Researcher: The target is a nucleotidyltransferase: MSRDYRLYLEDIQISCRKLLRYAENLDFDLFASDEVFHDAVVYNLVVLGEAAKQVPPHIRKRYPEVQWRKIAGLRDISVHRYFSLDEEIIWDILQNEVRPLLDKLDQIMDEEEND

The starting nanobody, numbered sequentially along its chain, is: EVQLVESGGGVVQPGRSLRLSCAASGFTFSKYFMHWVRQAPGKGLEWIGNIDDEGDTFYNPSLKSLVTISRDDSTNTLYLQMNSLRAEDTAIYYCARSGPGSDNYYGLPEDNASWGKGTLVTVSS

Folding the sequences together gives this model.
């Protein structure tokens, strides 16, 4: 079906909602020291990146306000032995990028539903 | 051969701005992610940020209010604009090209990245 991409958009929304739920009662020190929260955040960022990579190019071009390639790049944060990402960088993504992305995706899903 | 040559370093007073350049040759510049990295005396490498082949940037959060990365694909040149320089910004500044087939947006480039020789910036009152 040419519309299967909606499942990938939904996967991005789900991962964003999980990340925001995890972030509700975290501060940086707890995030950096608690292995379970840290791993849950990283896993969901990777899942979010994988889903973004699966969104077809014509959808990505229709919604250029979403930084698709940066989001897809999250897929690779665990591929090398490479949490070379500073905990501060991961925290910044969690604090500043996830909610705006979810809001954009909610708007996109409304537009695709009416089309 | 891949070559990256940084320039524009030197001694600058605190609070001033400075623009560094990186001249690239030996590869198709427009197709690669480019990074800026710095190393203060006696310290490890600190990633500043990158710019992808479409011009989108991502920065180290501790530096993002102070720096801007840009590229000019017509002259094969990467730029780093630094503002409000402080003594702690004293470092050797390197440009780096991502390794072939790599799209690393987040942090230091891979071990197969290509690096320039660096340019020294000294912030001194």

Modeller: Every structure and outcome here reflects how a prediction model sees the interface, and none is a laboratory measurement.

Researcher: The first step makes the binder replacements p.Phe58Tyr and p.Gly99Ser. Phe58 in CDR2 rests on the target's helical Ile89 and Ile93, while Gly99 in CDR3 has no steady contact. What happens?

Modeller: The pair is predicted to strengthen binding and becomes the template for the next step. Tyr58 packs against target Ile89 and hydrogen-bonds to Asp92, and binder Ser62 gains a hydrogen bond to target Glu88. Tyrosine may suit a hydrophobic patch with an acidic rim, but neither replacement can be credited alone.

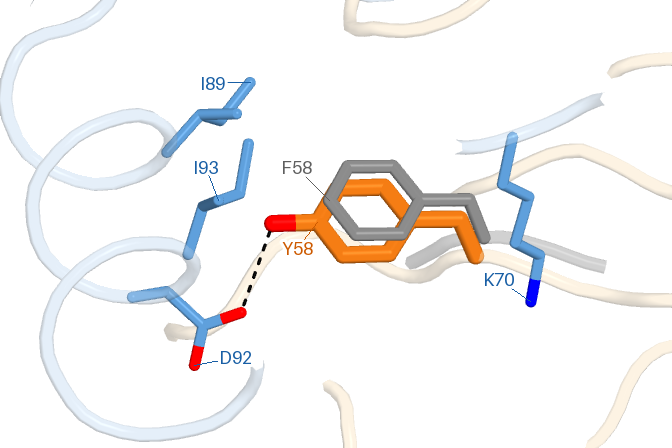
The replacement p.Phe58Tyr, old side chain gray and new orange, with target Lys70, Ile89, Asp92 and Ile93 in blue. Throughout, dashed lines are the polar contacts of just the one model drawn; only those that persist from model to model count as bonds in the text.

Researcher: Next come p.Lys31Ser and p.Gly107Arg. Lys31 in CDR1 has no regular partner, and Gly107 in CDR3 grazes target Ile89.

Modeller: Computed binding goes up, and both join the template. Ser31 stays free, and Arg107 only brushes target Asp76 and His80. Binder Asp52 gains a salt bridge to target Arg69 and binder Tyr106 packs against target Lys70, while the Ser62 bond disappears. The benefit may be indirect.

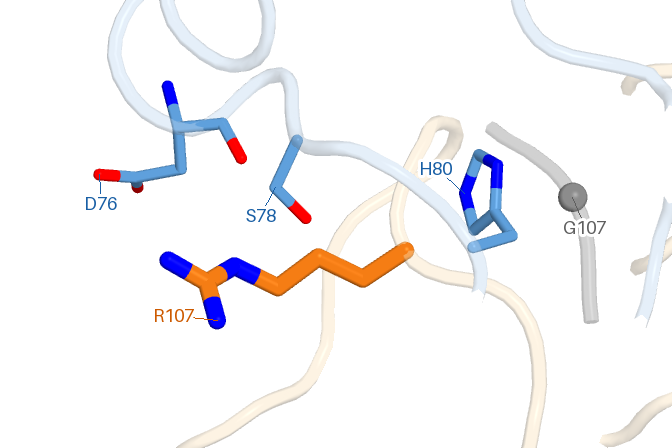
The replacement p.Gly107Arg with target Asp76, Ser78 and His80, the old binder laid onto the new pose.

Researcher: What about p.Pro109Phe and p.Glu110Tyr in CDR3? Pro109 lacks a steady contact, and Glu110 just reaches target Tyr82.

Modeller: The variant ranks far worse and is dropped. It has no reliable pose, so contacts cannot explain why. Two aromatic rings, one displacing a rigid proline, might reshape the loop.

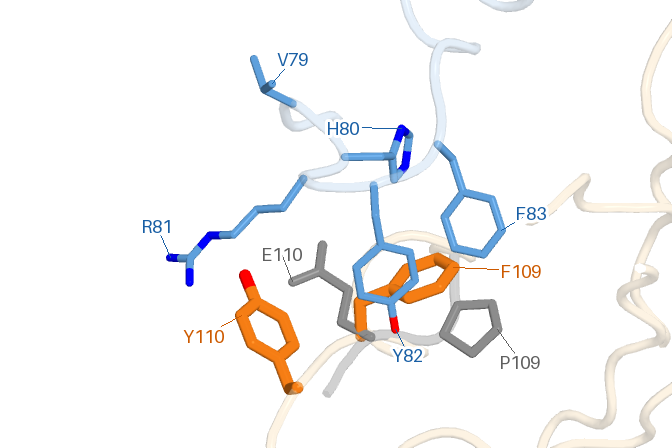
The replacements p.Glu110Tyr and p.Pro109Phe, laid onto the earlier pose, with target Val79 through Phe83.

Researcher: Then p.Asn104Arg, p.Tyr106Ile and p.Glu110Ser. Asn104 hydrogen-bonds to the backbone of target Gly73. Tyr106 bonds to that of target Lys70 and packs against Lys70, Gly73, Leu74, Ile89 and Ile93. Glu110 skims target Tyr82.

Modeller: These are expected to reduce affinity sharply, so the template stands. The binder cannot be placed with confidence. Losing Tyr106 is a plausible cause, since isoleucine has neither its broad ring nor its hydroxyl, though the other replacements may contribute.

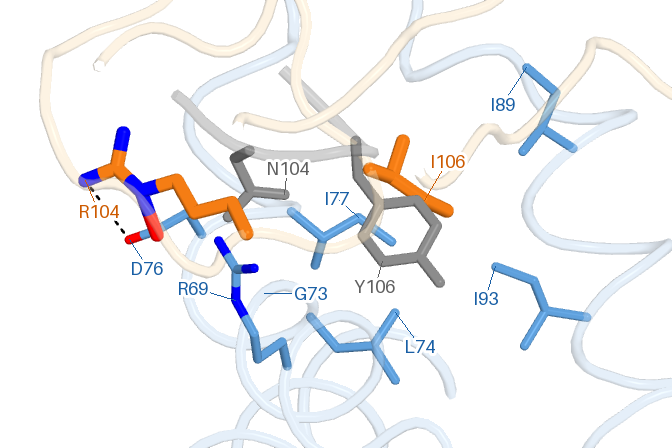
The replacements p.Tyr106Ile and p.Asn104Arg, with target residues including Gly73, Leu74, Ile89 and Ile93.

Researcher: How do p.Asp53Leu and p.Pro109Tyr fare? Asp53 in CDR2 forms a salt bridge with target Arg69, and Pro109 has no stable partner.

Modeller: Computed binding goes down steeply, and neither is kept. No dependable pose emerges. Leucine cannot pair with arginine's charge, which may matter, as may another ring in place of the proline.

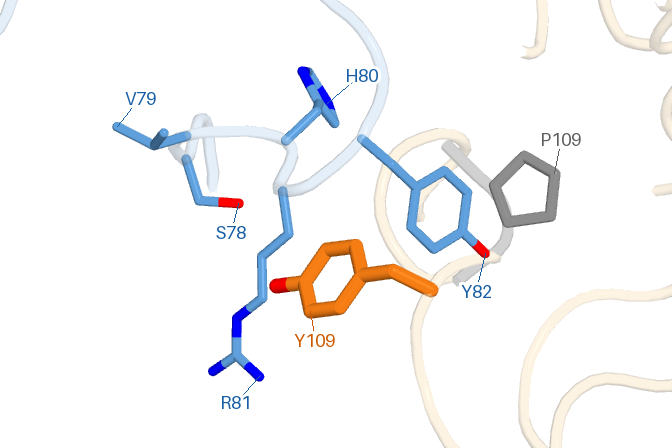
The replacement p.Pro109Tyr, laid onto the earlier pose, with target Ser78 through Tyr82.

Researcher: Now p.Phe33Leu, p.Pro100Glu and p.Arg107Gly. Phe33 in CDR1 lies against target Arg69, Pro100 in CDR3 makes no lasting contact, and Arg107 brushes target Asp76 and His80.

Modeller: This set is predicted to strengthen binding greatly and becomes the template. The pose shifts. Leu33 only grazes target Arg69, and Glu100 and Gly107 have no steady partners. Binder Trp47 moves from target Leu85 to Ile89. Binder Asp52 and Asp53 now pack against Arg69, although Asp52 and Glu54 lose their salt bridges to it. A smaller residue at 33 may let the binder settle differently, but its effect is not isolated.

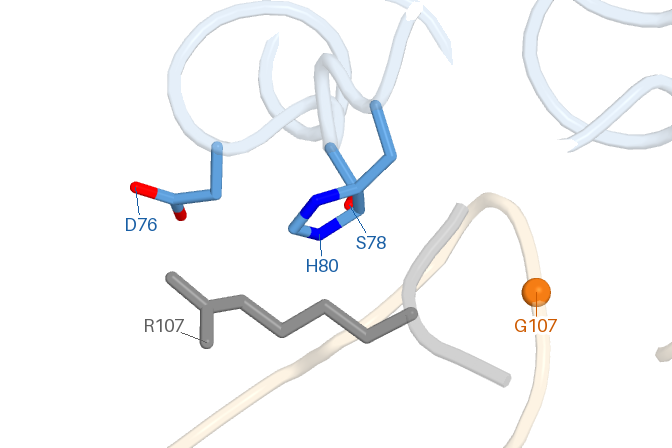
The replacement p.Arg107Gly with target Asp76, Ser78 and His80.

Researcher: Next are p.Ser31Ala, p.Asp52Glu and p.Glu54Asp. Asp52 packs against target Arg69, Ser31 grazes it, and Glu54 lightly meets target Gln67, Trp68 and Arg69.

Modeller: The design ranks far worse and is set aside. Glu52 still meets Arg69, but Ala31 and Asp54 hold no contact. Binder Asp53 loses its packing and salt bridge with Arg69, and binder Thr57 its backbone hydrogen bond to target Lys70. The charges are unchanged, which suggests that side-chain length matters in CDR2.

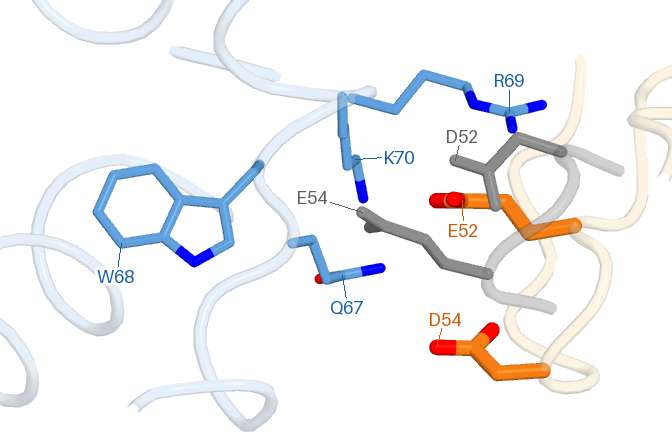
The replacements p.Asp52Glu and p.Glu54Asp with target Gln67, Trp68, Arg69 and Lys70.

Researcher: And p.Leu33Tyr with p.Asn104Arg? Leu33 skims target Arg69, and Asn104 has no steady contact in this template.

Modeller: They are predicted to weaken binding substantially and are not kept. Tyr33 packs against target Arg69 and Arg104 against target His80, while binder Asp52 loses its packing on Arg69. The ring may crowd that site, so added contacts need not help.

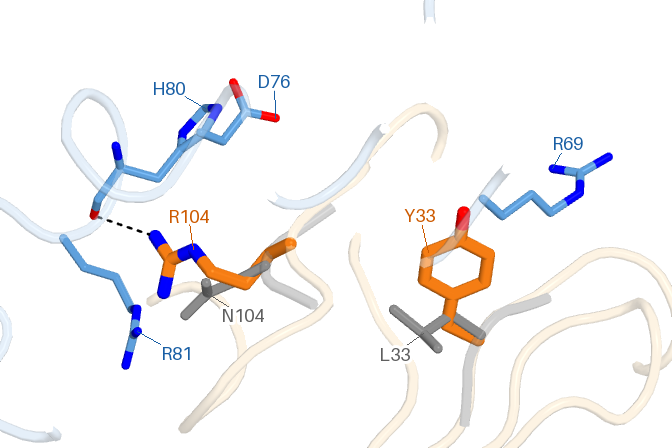
The replacements p.Asn104Arg and p.Leu33Tyr with target Arg69, Asp76, His80 and Arg81.

Researcher: The next step combines p.Tyr32Phe, p.Asp103Ser and p.Tyr105Pro. Tyr32 brushes target Arg69, Asp103 forms a salt bridge with it, and Tyr105 lies against target Arg69 and Lys70.

Modeller: Computed binding goes down a long way, leaving the template unchanged. Phe32 loses contact, Ser103 scarcely reaches Arg69, and Pro105 sits on target Lys70 and Gly73. Binder Asp52 and Asp53 stop packing against Arg69, and binder Asp56 loses its hydrogen bond to target Gln67. Removing both a charge and a ring from around Arg69 is probably costly.

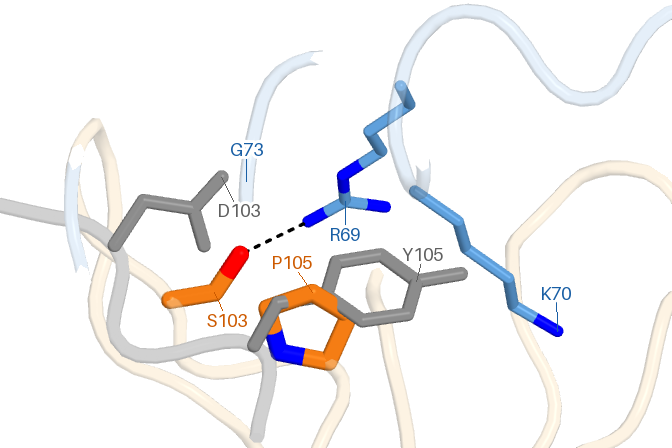
The replacements p.Tyr105Pro and p.Asp103Ser with target Arg69, Lys70 and Gly73.

Researcher: What of p.Tyr58Gly and p.Asp103Gln? Tyr58 now covers target Lys70, Ile89 and Ile93 and bonds to Asp92, while Asp103 pairs with target Arg69.

Modeller: They are expected to reduce affinity greatly and are discarded. Gly58 merely grazes Lys70, and Gln103 skims target Arg69, Ala72 and Gly73. Binder Asp52 regains its bridge to Arg69, but it and Asp53 lose their packing there, as does binder Pro61 on target Glu88. The bridge apparently cannot offset the missing ring and charge.

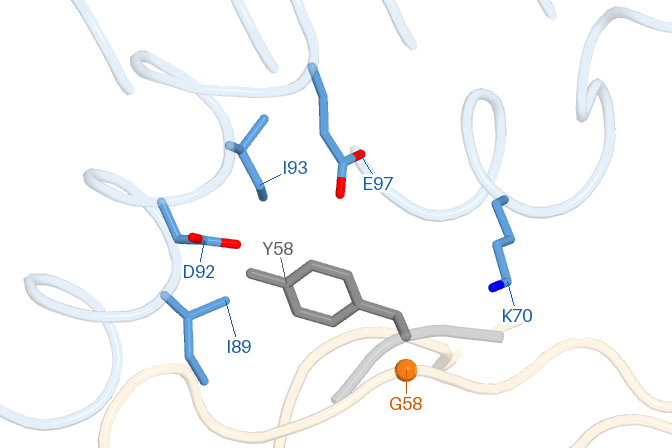
The replacement p.Tyr58Gly with target Lys70, Ile89, Asp92, Ile93 and Glu97.

Researcher: Then p.Asp53Phe and p.Tyr105His. Asp53 packs and pairs with target Arg69, and Tyr105 rests on target Arg69 and Lys70.

Modeller: This ranks far worse, and the template holds. Without a trustworthy pose the reason is uncertain, but Arg69 again loses an acidic partner and a tyrosine together.

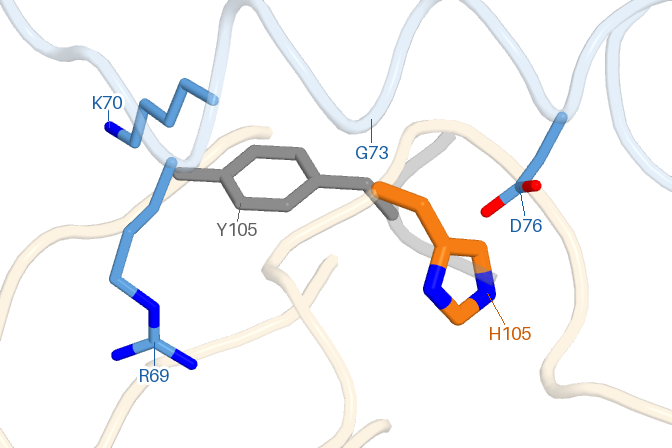
The replacement p.Tyr105His with target Arg69, Lys70, Gly73 and Asp76.

Researcher: How about p.Asp56Thr, p.Tyr58Glu and p.Asn104Lys? Asp56 packs and hydrogen-bonds with the target's loop residue Gln67. Tyr58 spans target Lys70, Ile89, Asp92 and Ile93, and Asn104 is free.

Modeller: The trio is predicted to weaken binding markedly and is dropped. Thr56 keeps only the packing, and Lys104 stays free. Glu58 forms a salt bridge with target Lys70 but leaves the isoleucines and sits near target Asp92 and Glu97. Binder Ser102 gains a backbone hydrogen bond to target Arg69, while binder Asp52 and Asp53 lose packing there. Repulsion and lost hydrophobic contact probably outweigh the new bonds.

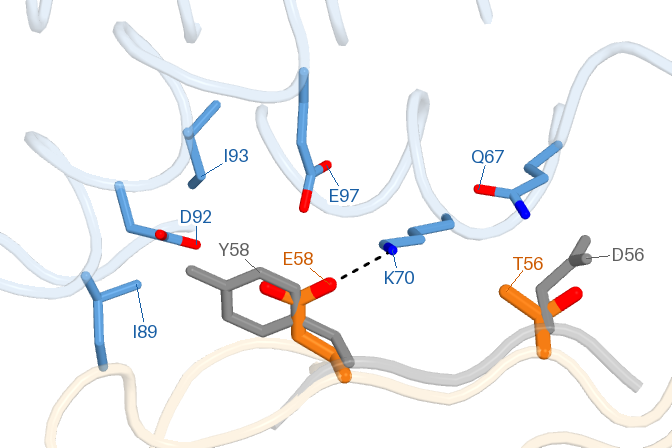
The replacements p.Tyr58Glu and p.Asp56Thr with target Gln67, Lys70, Ile89, Asp92, Ile93 and Glu97.

Researcher: Next, p.Tyr58Lys and p.Tyr106Gln. Both tyrosines touch target Lys70, Ile89 and Ile93, and each makes a hydrogen bond.

Modeller: Computed binding goes down heavily, so neither is carried forward. The pose is too uncertain to read. Flexible polar chains are probably poor substitutes for rings over the isoleucines.

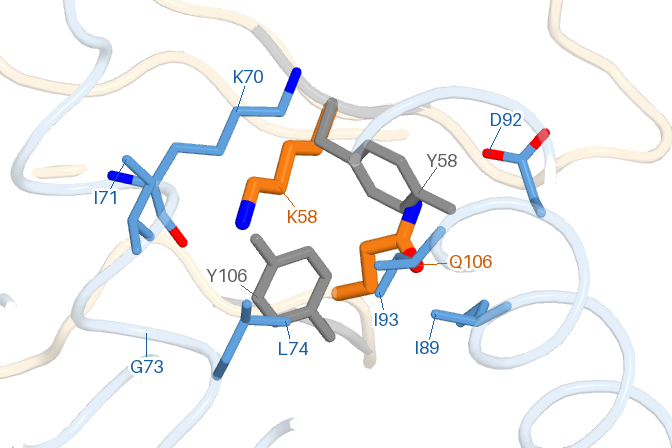
The replacements p.Tyr106Gln and p.Tyr58Lys, laid onto the earlier pose, with target residues including Lys70, Leu74, Ile89 and Ile93.

Researcher: And p.Leu33Phe with p.Tyr58Phe? Leu33 grazes target Arg69, while Tyr58 bonds to target Asp92 and covers Lys70, Ile89 and Ile93.

Modeller: Restoring these starting residues ranks far worse, and the template stays. Phe33 packs against Arg69, and Phe58 keeps only Ile89. Binder Asp52 and Asp53 lose packing on Arg69, as does binder Asp56 on target Gln67. As with Tyr33, a ring may intrude beside Arg69, though this step cannot separate the replacements.

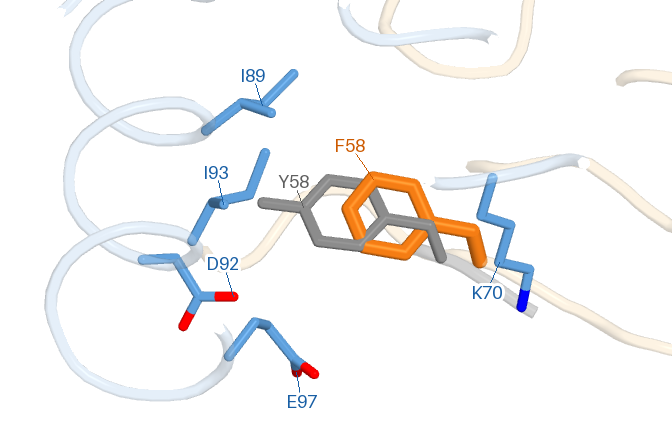
The replacement p.Tyr58Phe with target Lys70, Ile89, Asp92, Ile93 and Glu97.

Researcher: Now p.Tyr32Trp and p.Asp53Trp. Tyr32 lightly touches target Arg69, and Asp53 packs against it and forms a salt bridge.

Modeller: The pair is expected to reduce affinity considerably and is not retained. Trp32 has no steady contact, and Trp53 lies against Arg69 without the bridge. Binder Asp52 and Asp56 also lose packing. Bulk seems unable to stand in for charge at 53.

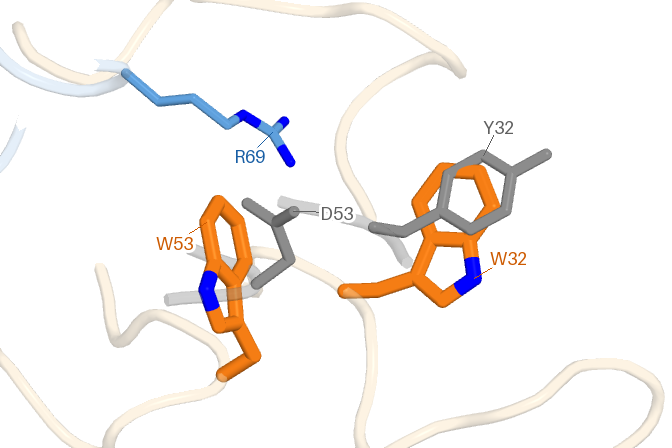
The replacements p.Asp53Trp and p.Tyr32Trp with target Arg69.

Researcher: What do p.Ser31Asp and p.Leu33Ile do? Both old residues just reach target Arg69.

Modeller: They are predicted to weaken binding, so the template remains. Asp31 finds no partner, and Ile33 packs against Arg69. Hydrogen bonds from binder Asp56 to target Gln67 and binder Thr57 to target Lys70 disappear. Isoleucine's branching or the added charge may nudge neighbouring CDR2.

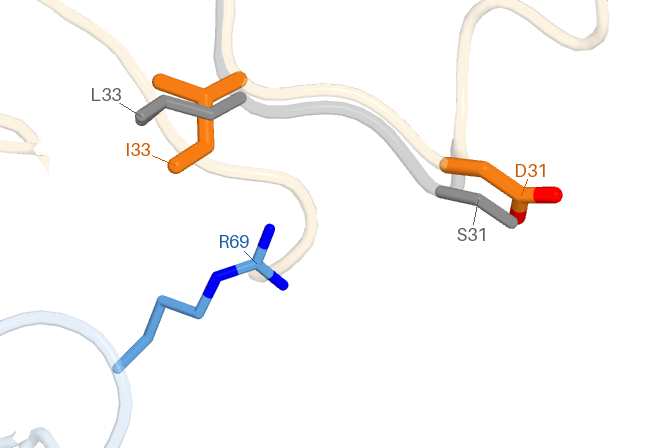
The replacements p.Leu33Ile and p.Ser31Asp with target Arg69.

Researcher: Then p.Tyr58Phe and p.Asn112Asp. Tyr58 covers target Lys70, Ile89 and Ile93 and bonds to Asp92, and Asn112 in CDR3 has no regular contact.

Modeller: Computed binding is about unchanged, and the template is kept. Phe58 preserves the packing without the hydrogen bond, and Asp112 is free. This suggests that the ring matters more than the hydroxyl, and points toward Phe33 in the earlier pairing with Phe58.

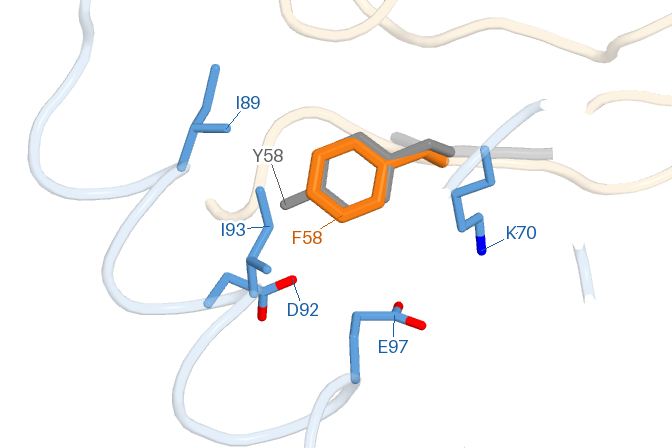
The replacement p.Tyr58Phe with target Lys70, Ile89, Asp92, Ile93 and Glu97.

Researcher: Which design is best overall?

Modeller: The template from the sixth step, carrying p.Lys31Ser, p.Phe33Leu, p.Phe58Tyr, p.Gly99Ser and p.Pro100Glu. It ranks far better than the start and has a confidently predicted interface: EVQLVESGGGVVQPGRSLRLSCAASGFTFSSYLMHWVRQAPGKGLEWIGNIDDEGDTYYNPSLKSLVTISRDDSTNTLYLQMNSLRAEDTAIYYCARSSEGSDNYYGLPEDNASWGKGTLVTVSS

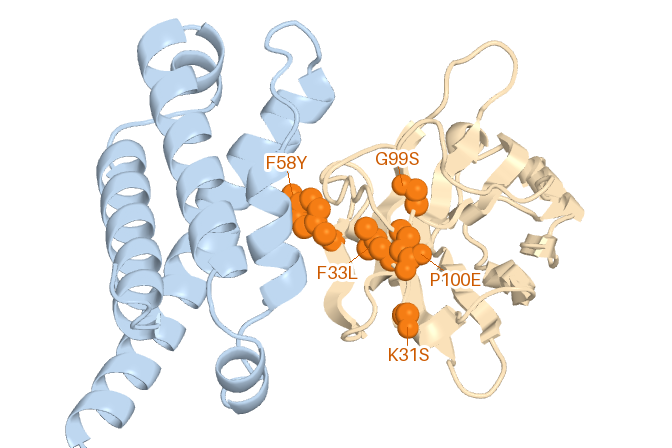
The whole final complex, target pale blue and binder pale orange, with side chains that differ from the start as orange spheres.

Researcher: What does this target want from a binder?

Modeller: The predictions favor surrounding target Arg69 with short acidic side chains: binder Asp53 and Asp103 for salt bridges and Asp52 for packing, with the Tyr105 ring alongside. They also favor aromatic rings at binder 58 and 106 over target Lys70, Ile89 and Ile93, with Tyr106 bonding to the Lys70 backbone. Binder Asp56 and Thr57 add hydrogen bonds to target Gln67 and Lys70. In the framework, Trp47 and Pro61 rest on target Ile89, and Lys64 pairs with target Asp92.

In this pose, the predictions prefer leucine at binder 33 to a ring. They disfavor glycine or a charge at 58, hydrophobic residues at 53, neutral ones at 103 and aromatics at 109. Because every step combines replacements, each preference remains an inference.